The target is an ArnR1-like winged helix-turn-helix domain-containing protein from a Thorarchaeota archaeon. Its binding site is a mostly helical, largely nonpolar surface with some charged side chains and a few loop residues.

Target sequence: MESSESSTIATFSAETIRHLIGGMGIELLSLIQQGCVNDYELKRYSSITQGCLDVKIPLLKTLSLLTGDSDGYEITALGETFLQRVLGWED

The starting design is an 86-residue minibinder: SSFSEEEKEEVVRDLLIIAAFKVLKKKEGESFEELLERLEKRFSDKPEIKELVEEAIRKMREYAKAGFERAFYRAFVRIVERILEQ

In silico complex, binder last:
């Protein structure tokens, strides 16, 4: 909720975000939230190839769900919000 | 080194989404072609996906031909809608 871009993306439903980033996008966000902070760890704990990762990371950053670089990714507050809605939608 | 057809489609789709959202983050005074050049440059150090980036750029140009310059936001909406239909 700091920039107009983040505010625009925040209006998207969790279902819309899920469709935009795909199951692999959700898995990457979850791994990063759990402490996988670089490309090596993400490839170790998922099935993603480097070529796909090279585009998924920029996608997640474009949607303001992720920050950092290949030395240290960090999920954003918006990313945590959507991840929790997608993985644990209840109440 | 090689991509399955499903991986190629997903990479191109991801690139189209990135490009569409750049319309929302468009720099003041930047043309559509300058936006596409920034997209190409962003991935220029990734030769493995070069052909897929070129394909995404061709598709963005095709979508732009279907609308007026003032319709960049509408092009973004249509791209998102088509992705959601998949």
């Amino acid at each position: 909720m700091e920039s107009s871009e983040s505010s625009t993306i925040a209006t998207f439903s969790a279902e819309t975000i899920r469709h935009l980033i795909g199951g692999m996008g959700i898995e990457l966000l979850s791994l990063i939230q759990q402490g996988c902070v670089n490309d090596y760890e993400l490839k170790r704990y998922s099935s993603i190839t480097q070529g796909c990762l090279d585009v998924k990371i920029p996608l997640l950053k474009t949607l303001s769900l992720l920050t950092g670089d290949s030395d240290g990714y960090e999920i954003t507050a918006l990313g945590e919000t959507f991840l929790q809605r997608v993985l644990g939608w209840e109440d | 080194s090689s991509f399955s057809e499903e991986e190629k489609e997903e990479v191109v789709r991801d690139l189209l989404i990135i490009a569409a959202f750049k319309v929302l983050k468009k720099k003041e005074g930047e043309s559509f072609e300058e936006l596409l050049e920034r997209l190409e440059k962003r991935f220029s150090d990734k030769p493995e996906i070069k052909e897929l980036v070129e394909e995404a750029i061709r598709k963005m140009r095709e979508y732009a031909k279907a609308g007026f310059e003032r319709a960049f936001y509408r092009a973004f909406v249509r791209i998102v809608e088509r992705i959601l239909e998949q």

All structures and binding effects here are model predictions, and none is an experimental finding. Every substitution is made in the binder, and each design is compared with the parent, meaning the best design so far.

Provided p.Ile18Leu and p.Lys25Glu are present, the binder's hold on the target is predicted to loosen. Leu18, in the binder's first helix, covers target Pro58 and Leu59 just as isoleucine does. Further along that helix, Lys25 lies against target Glu5, whereas Glu25 finds no steady partner. Placing one acid near another is a plausible cause, though the substitutions are not tested separately.

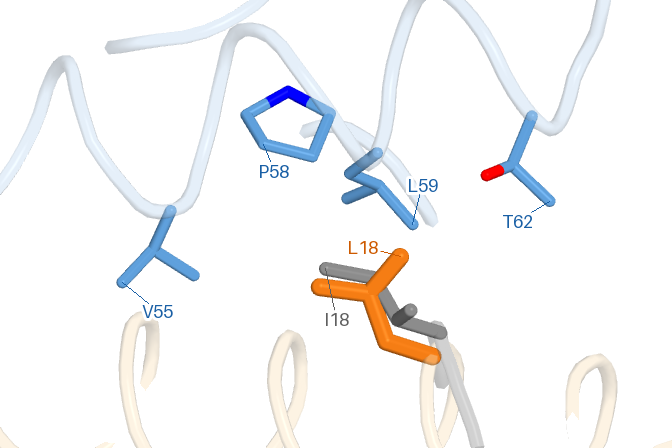
The p.Ile18Leu substitution beside target Pro58 and Leu59, with the old side chain gray, the new one orange and target residues blue. Throughout, dashed lines are the polar contacts of just the one model drawn; the text counts only contacts that most of the models share.

The predicted effect of p.Arg13Thr with p.Asp14Tyr on binding is strongly negative. In the parent's first helix, Arg13 hydrogen-bonds to the backbone of target His19, while Asp14 sits against target Val55 and Leu59 and forms a salt bridge with Lys56. The variant cannot be placed reliably on the target. Threonine is probably too short for that hydrogen bond, and tyrosine replaces a compact charge with a bulky neutral ring.

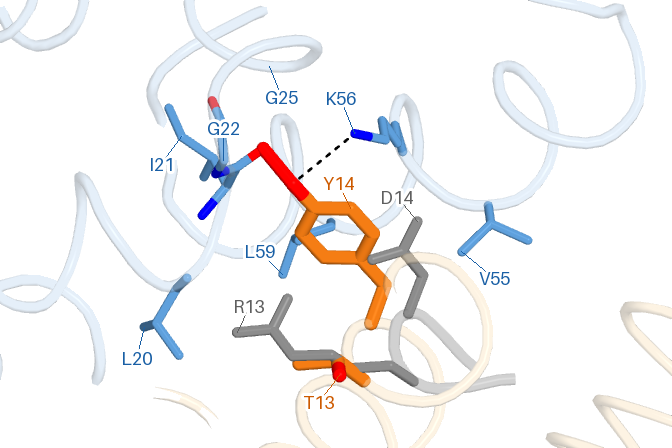
The p.Arg13Thr and p.Asp14Tyr substitutions with target Leu20, Val55, Lys56 and Leu59.

The binder is next altered by p.Ile18Val and p.Phe76Leu, and its modelled grip loosens. Valine, one carbon smaller than isoleucine, still reaches target Leu59 but loses Pro58. Position 76, in the binder's fourth helix, has no steady target contact either way. Poorer filling at 18 is the visible explanation, although Leu76 could affect the binder's own packing.

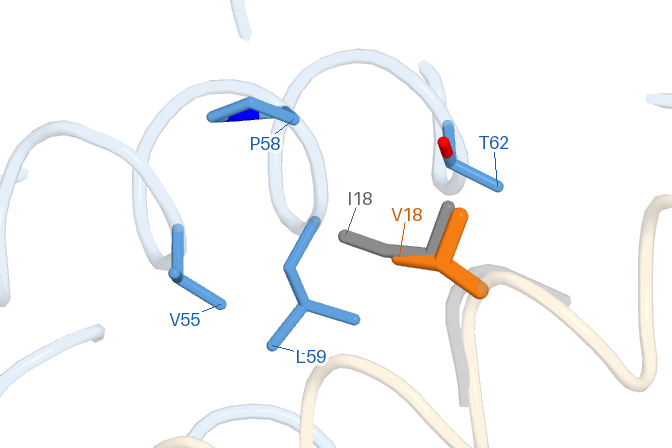
The p.Ile18Val substitution near target Pro58 and Leu59.

Swap in p.Ile17Thr and p.Arg42Gln and the design ends up a stronger predicted binder. Thr17, in the first helix, keeps target Leu59 but gives up Leu20. In the second helix, Arg42 only grazes target Pro58 and Thr62, and Gln42 grazes just Pro58. Binder Arg13 also loses its hydrogen bond to target His19. These losses don't explain the gain, but both substitutions carry forward in the new parent.

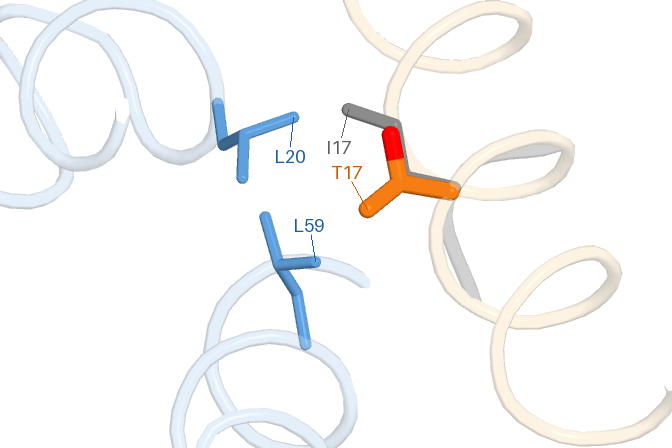
The p.Ile17Thr substitution beside target Leu20 and Leu59.

With p.Val11Ala and p.Phe43Tyr present, the hold is expected to loosen sharply. Ala11, in the first helix, still touches target Val55 but has less nonpolar surface to offer. Phe43, in the second helix, covers target Val55 and Pro58, while Tyr43 keeps only Pro58. Binder Glu7 also slips off target Cys52. A smaller side chain and an added hydroxyl may both suit this greasy patch poorly.

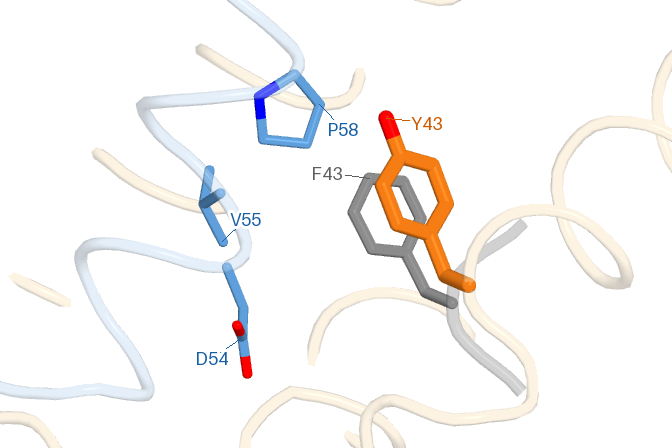
The p.Phe43Tyr substitution with target Asp54, Val55 and Pro58.

The computed effect of p.Tyr73Leu and p.Leu84Lys is about neutral. Both lie in the binder's fourth helix. Position 73 goes from no steady contact to brushing target Phe12, and Lys84 rests on target His19 as leucine does, perhaps using the hydrocarbon part of its side chain. The parent stays.

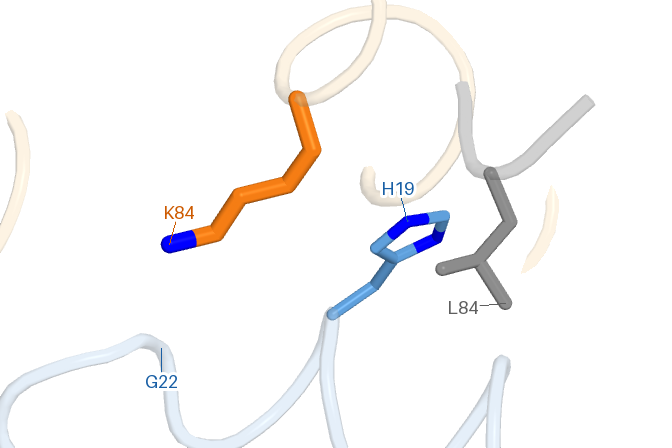
The p.Leu84Lys substitution near target His19 and Gly22, with the old binder laid onto the new pose.

When the binder takes p.Phe43Ala and p.Ile83Val, its predicted grip is greatly loosened. No trustworthy bound arrangement emerges. Alanine removes the ring that covers target Val55 and Pro58, while Ile83, in the fourth helix, has no steady target contact in this parent. That makes the missing ring the likelier cause, though either substitution could disturb the binder's fold.

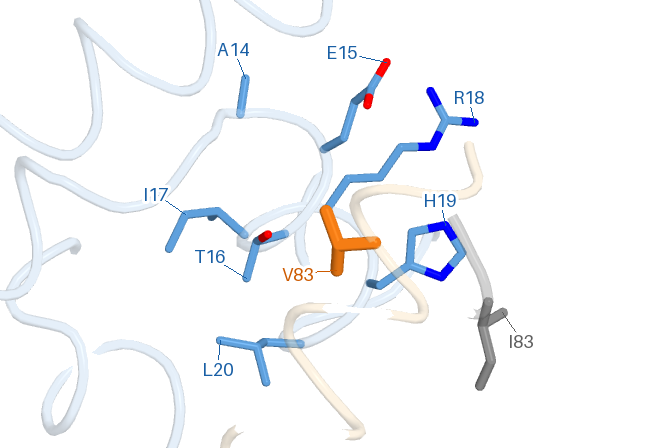
The p.Ile83Val substitution near target Thr16, His19 and Leu20, with the variant laid onto the parent's pose.

Put in p.Phe3Leu and p.Lys27Pro and the result is a stronger binder in the model. Near the binder's N-terminus, Phe3 touches target Gly51 and Cys52, whereas Leu3 touches only Gly51. Position 27, in the loop after the first helix, has no steady target contact before or after, and binder Phe43 loses target Val55. Proline may stiffen the loop, but the contacts don't account for the improvement. This design becomes the parent.

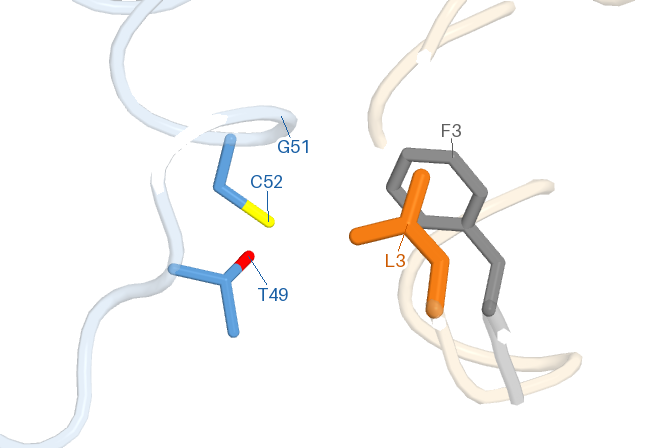
The p.Phe3Leu substitution beside target Thr49, Gly51 and Cys52.

Provided p.Ile18Leu and p.Phe21Leu are present, the predicted hold stays about the same. Leu18 keeps target Pro58 and trades Leu59 for Thr62. Leu21, a turn along the first helix, meets the same target residues as phenylalanine: Ile9, Phe12, Thr62 and Leu63. An aromatic ring therefore seems dispensable here. The tolerance of Leu18 also points toward Glu25 as the earlier problem, though the parent differs. Neither substitution is kept.

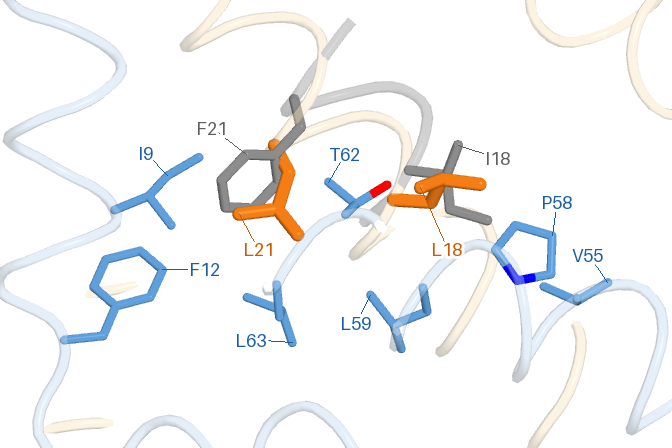
The p.Ile18Leu and p.Phe21Leu substitutions among target Ile9, Phe12, Pro58, Leu59, Thr62 and Leu63.

The effect of p.Thr17Asn and p.Lys46Asn on modelled binding is negative. Thr17 sits on target Leu59, but the more polar Asn17 only skims it and Leu20. In the loop after the binder's second helix, Lys46 forms a salt bridge with target Asp54, which Asn46 replaces with a hydrogen bond. Either the thinner packing or the lost charge pairing could be responsible.

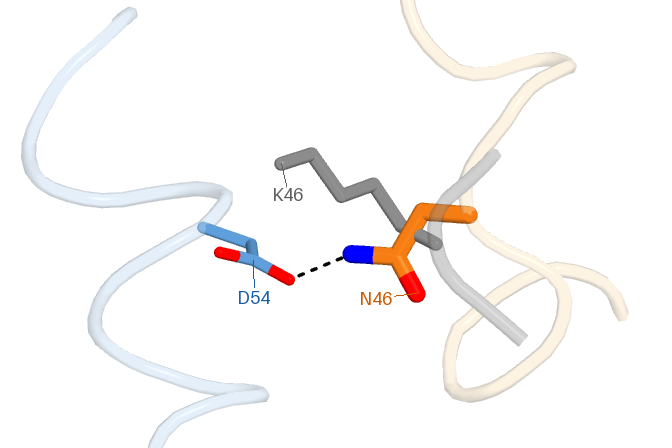
The p.Lys46Asn substitution beside target Asp54.

The binder is altered by p.Glu10Asp and p.Glu48Tyr, and its expected grip is kept much as it was. The shorter Asp10, in the first helix, loses the salt bridge to target Lys56. In the loop, Tyr48 stays against target Gln50 and drops a hydrogen bond to the Gly51 backbone, but it also removes a negative charge near Asp54. Binder Phe76 and Val80 pick up target Leu20 and His19, respectively. Gains and losses may cancel, and the parent stays.

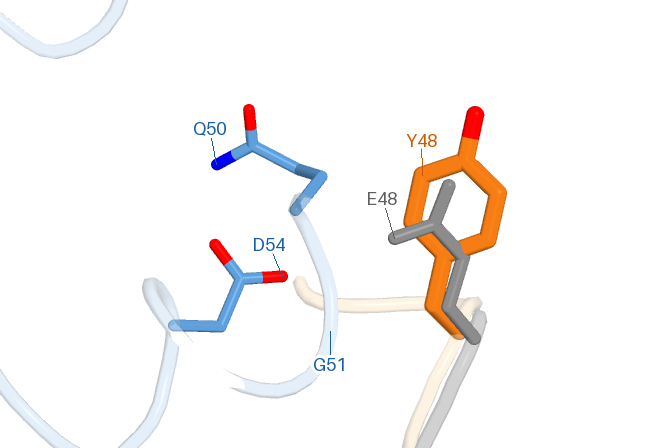
The p.Glu48Tyr substitution with target Gln50, Gly51 and Asp54.

Swap in p.Val11Leu and p.Phe43Tyr and the design comes out a weaker predicted binder. Leu11 keeps target Cys52 and Val55 and adds Lys56, but Tyr43 only brushes target Asp54 and Pro58, where phenylalanine rests on Pro58. Binder Glu7 again leaves target Cys52. Both designs with Tyr43 do worse, which suggests the hydroxyl is unwelcome, but both also change position 11.

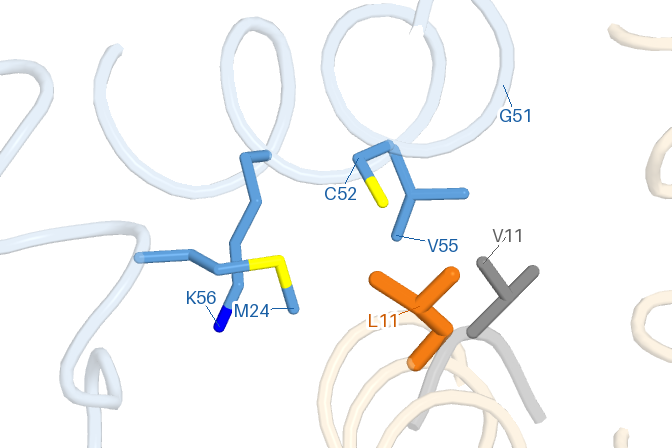
The p.Val11Leu substitution near target Cys52, Val55 and Lys56.

Given p.Phe21Tyr and p.Glu48Trp, the hold is predicted to become much looser. Tyr21 retains target Ile9, Thr62 and Leu63 but loses Phe12. Trp48 leaves target Gln50, lies against Gly51 and Asp54, and hydrogen-bonds to Asp54, while binder Ile49 loses target Gly51. Since leucine is tolerated at 21, a hydroxyl in this nonpolar patch is a reasonable suspect, though bulky tryptophan may also displace the loop.

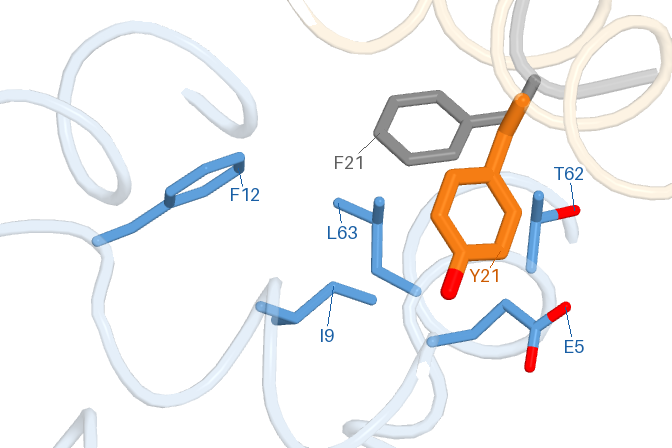
The p.Phe21Tyr substitution among target Ile9, Phe12, Thr62 and Leu63.

The computed effect of p.Glu10Thr with p.Ile49Phe is negative. Thr10 hardly reaches target Lys56 and cannot form a salt bridge. Phe49 extends the loop's contact from target Gly51 to Asp54 and Val55, yet the bridge from binder Lys46 to target Asp54 disappears. Because the design with Asp10 loses the bridge at 10 without a net cost, the larger ring may matter here by disrupting the loop's charge pair.

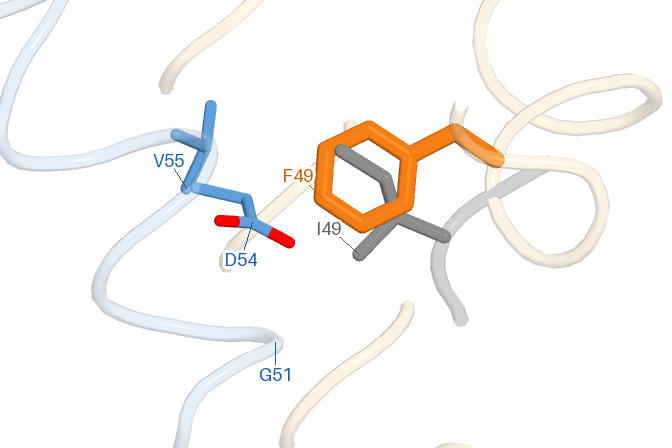
The p.Ile49Phe substitution beside target Gly51, Asp54 and Val55.

With the binder altered by p.Glu7Asp and p.Ile18Val, its modelled grip weakens. Asp7, early in the first helix, touches target Cys52 as glutamate does. Val18 once more keeps target Leu59 and loses Pro58. The same loss with a different accompanying substitution supports the inference that valine is too small here.

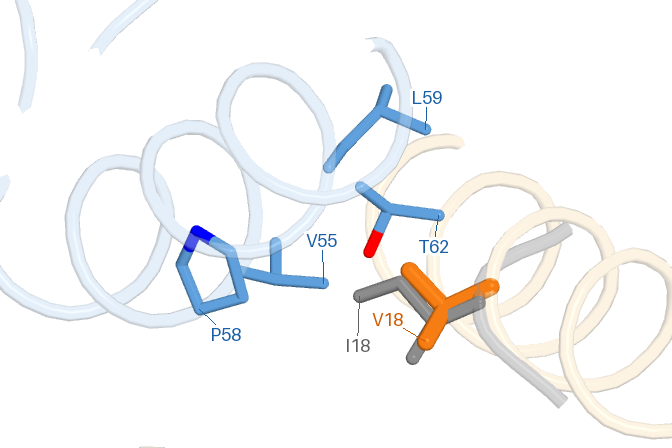
The p.Ile18Val substitution with target Val55, Pro58, Leu59 and Thr62.

Introduce p.Asp14Tyr and p.Ile83Gln and the design ends up a far weaker predicted binder. The model finds no dependable way to seat it. Tyrosine again removes the acid paired with target Lys56, and polar glutamine replaces Ile83, which in this parent touches target Leu20. Both designs with Tyr14 lose a reliable pose, which implicates that position without isolating it.

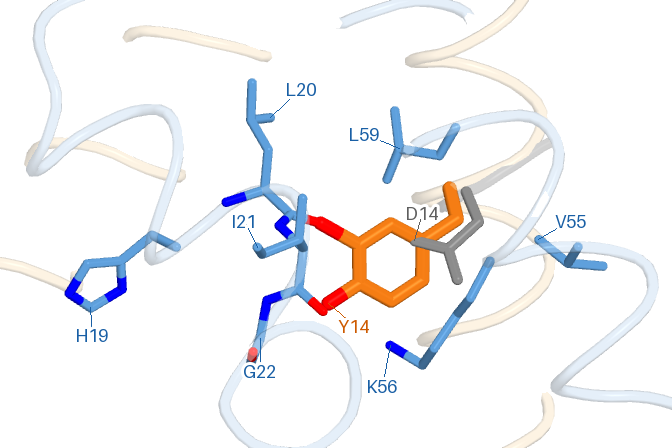
The p.Asp14Tyr substitution near target Val55, Lys56 and Leu59.

The best design overall carries p.Phe3Leu, p.Ile17Thr, p.Lys27Pro and p.Arg42Gln. It is predicted to bind far better than the starting design, with a confidently modelled interface.

Final sequence: SSLSEEEKEEVVRDLLTIAAFKVLKKPEGESFEELLERLEKQFSDKPEIKELVEEAIRKMREYAKAGFERAFYRAFVRIVERILEQ

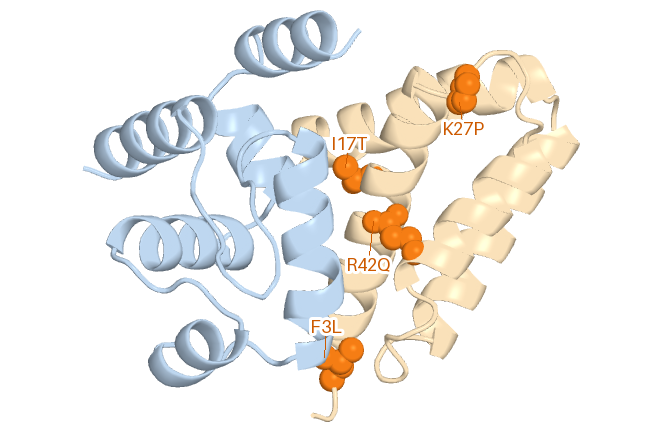
The whole final complex, with the target pale blue, the binder pale orange and side chains that differ from the start as orange spheres.

For this target, the predictions favor a binder whose first helix lays nonpolar side chains along the site. That means valine at 11 against target Cys52 and Val55, Leu15 on Val55, isoleucine or leucine at 18 over Pro58, and phenylalanine or leucine at 21 against Ile9, Phe12, Thr62 and Leu63. Binder Thr17 suffices beside target Leu59, while Phe43 and Ile83 add cover on target Pro58 and Leu20.

Around that patch, the predictions favor complementary charges: binder Asp14 with target Lys56, binder Lys46 with target Asp54, and binder Lys25 with target Glu5. Binder Glu10 also pairs with target Lys56 but looks more negotiable.

Since all substitutions come in pairs, the things to avoid are inferences. The best supported are tyrosine at binder position 14, valine at 18, and tyrosine or alanine at 43, followed by a hydroxyl at 21, an acid at 25 and extra bulk at 49. Added contacts alone are a poor guide, as both predicted improvements come with smaller side chains at the interface.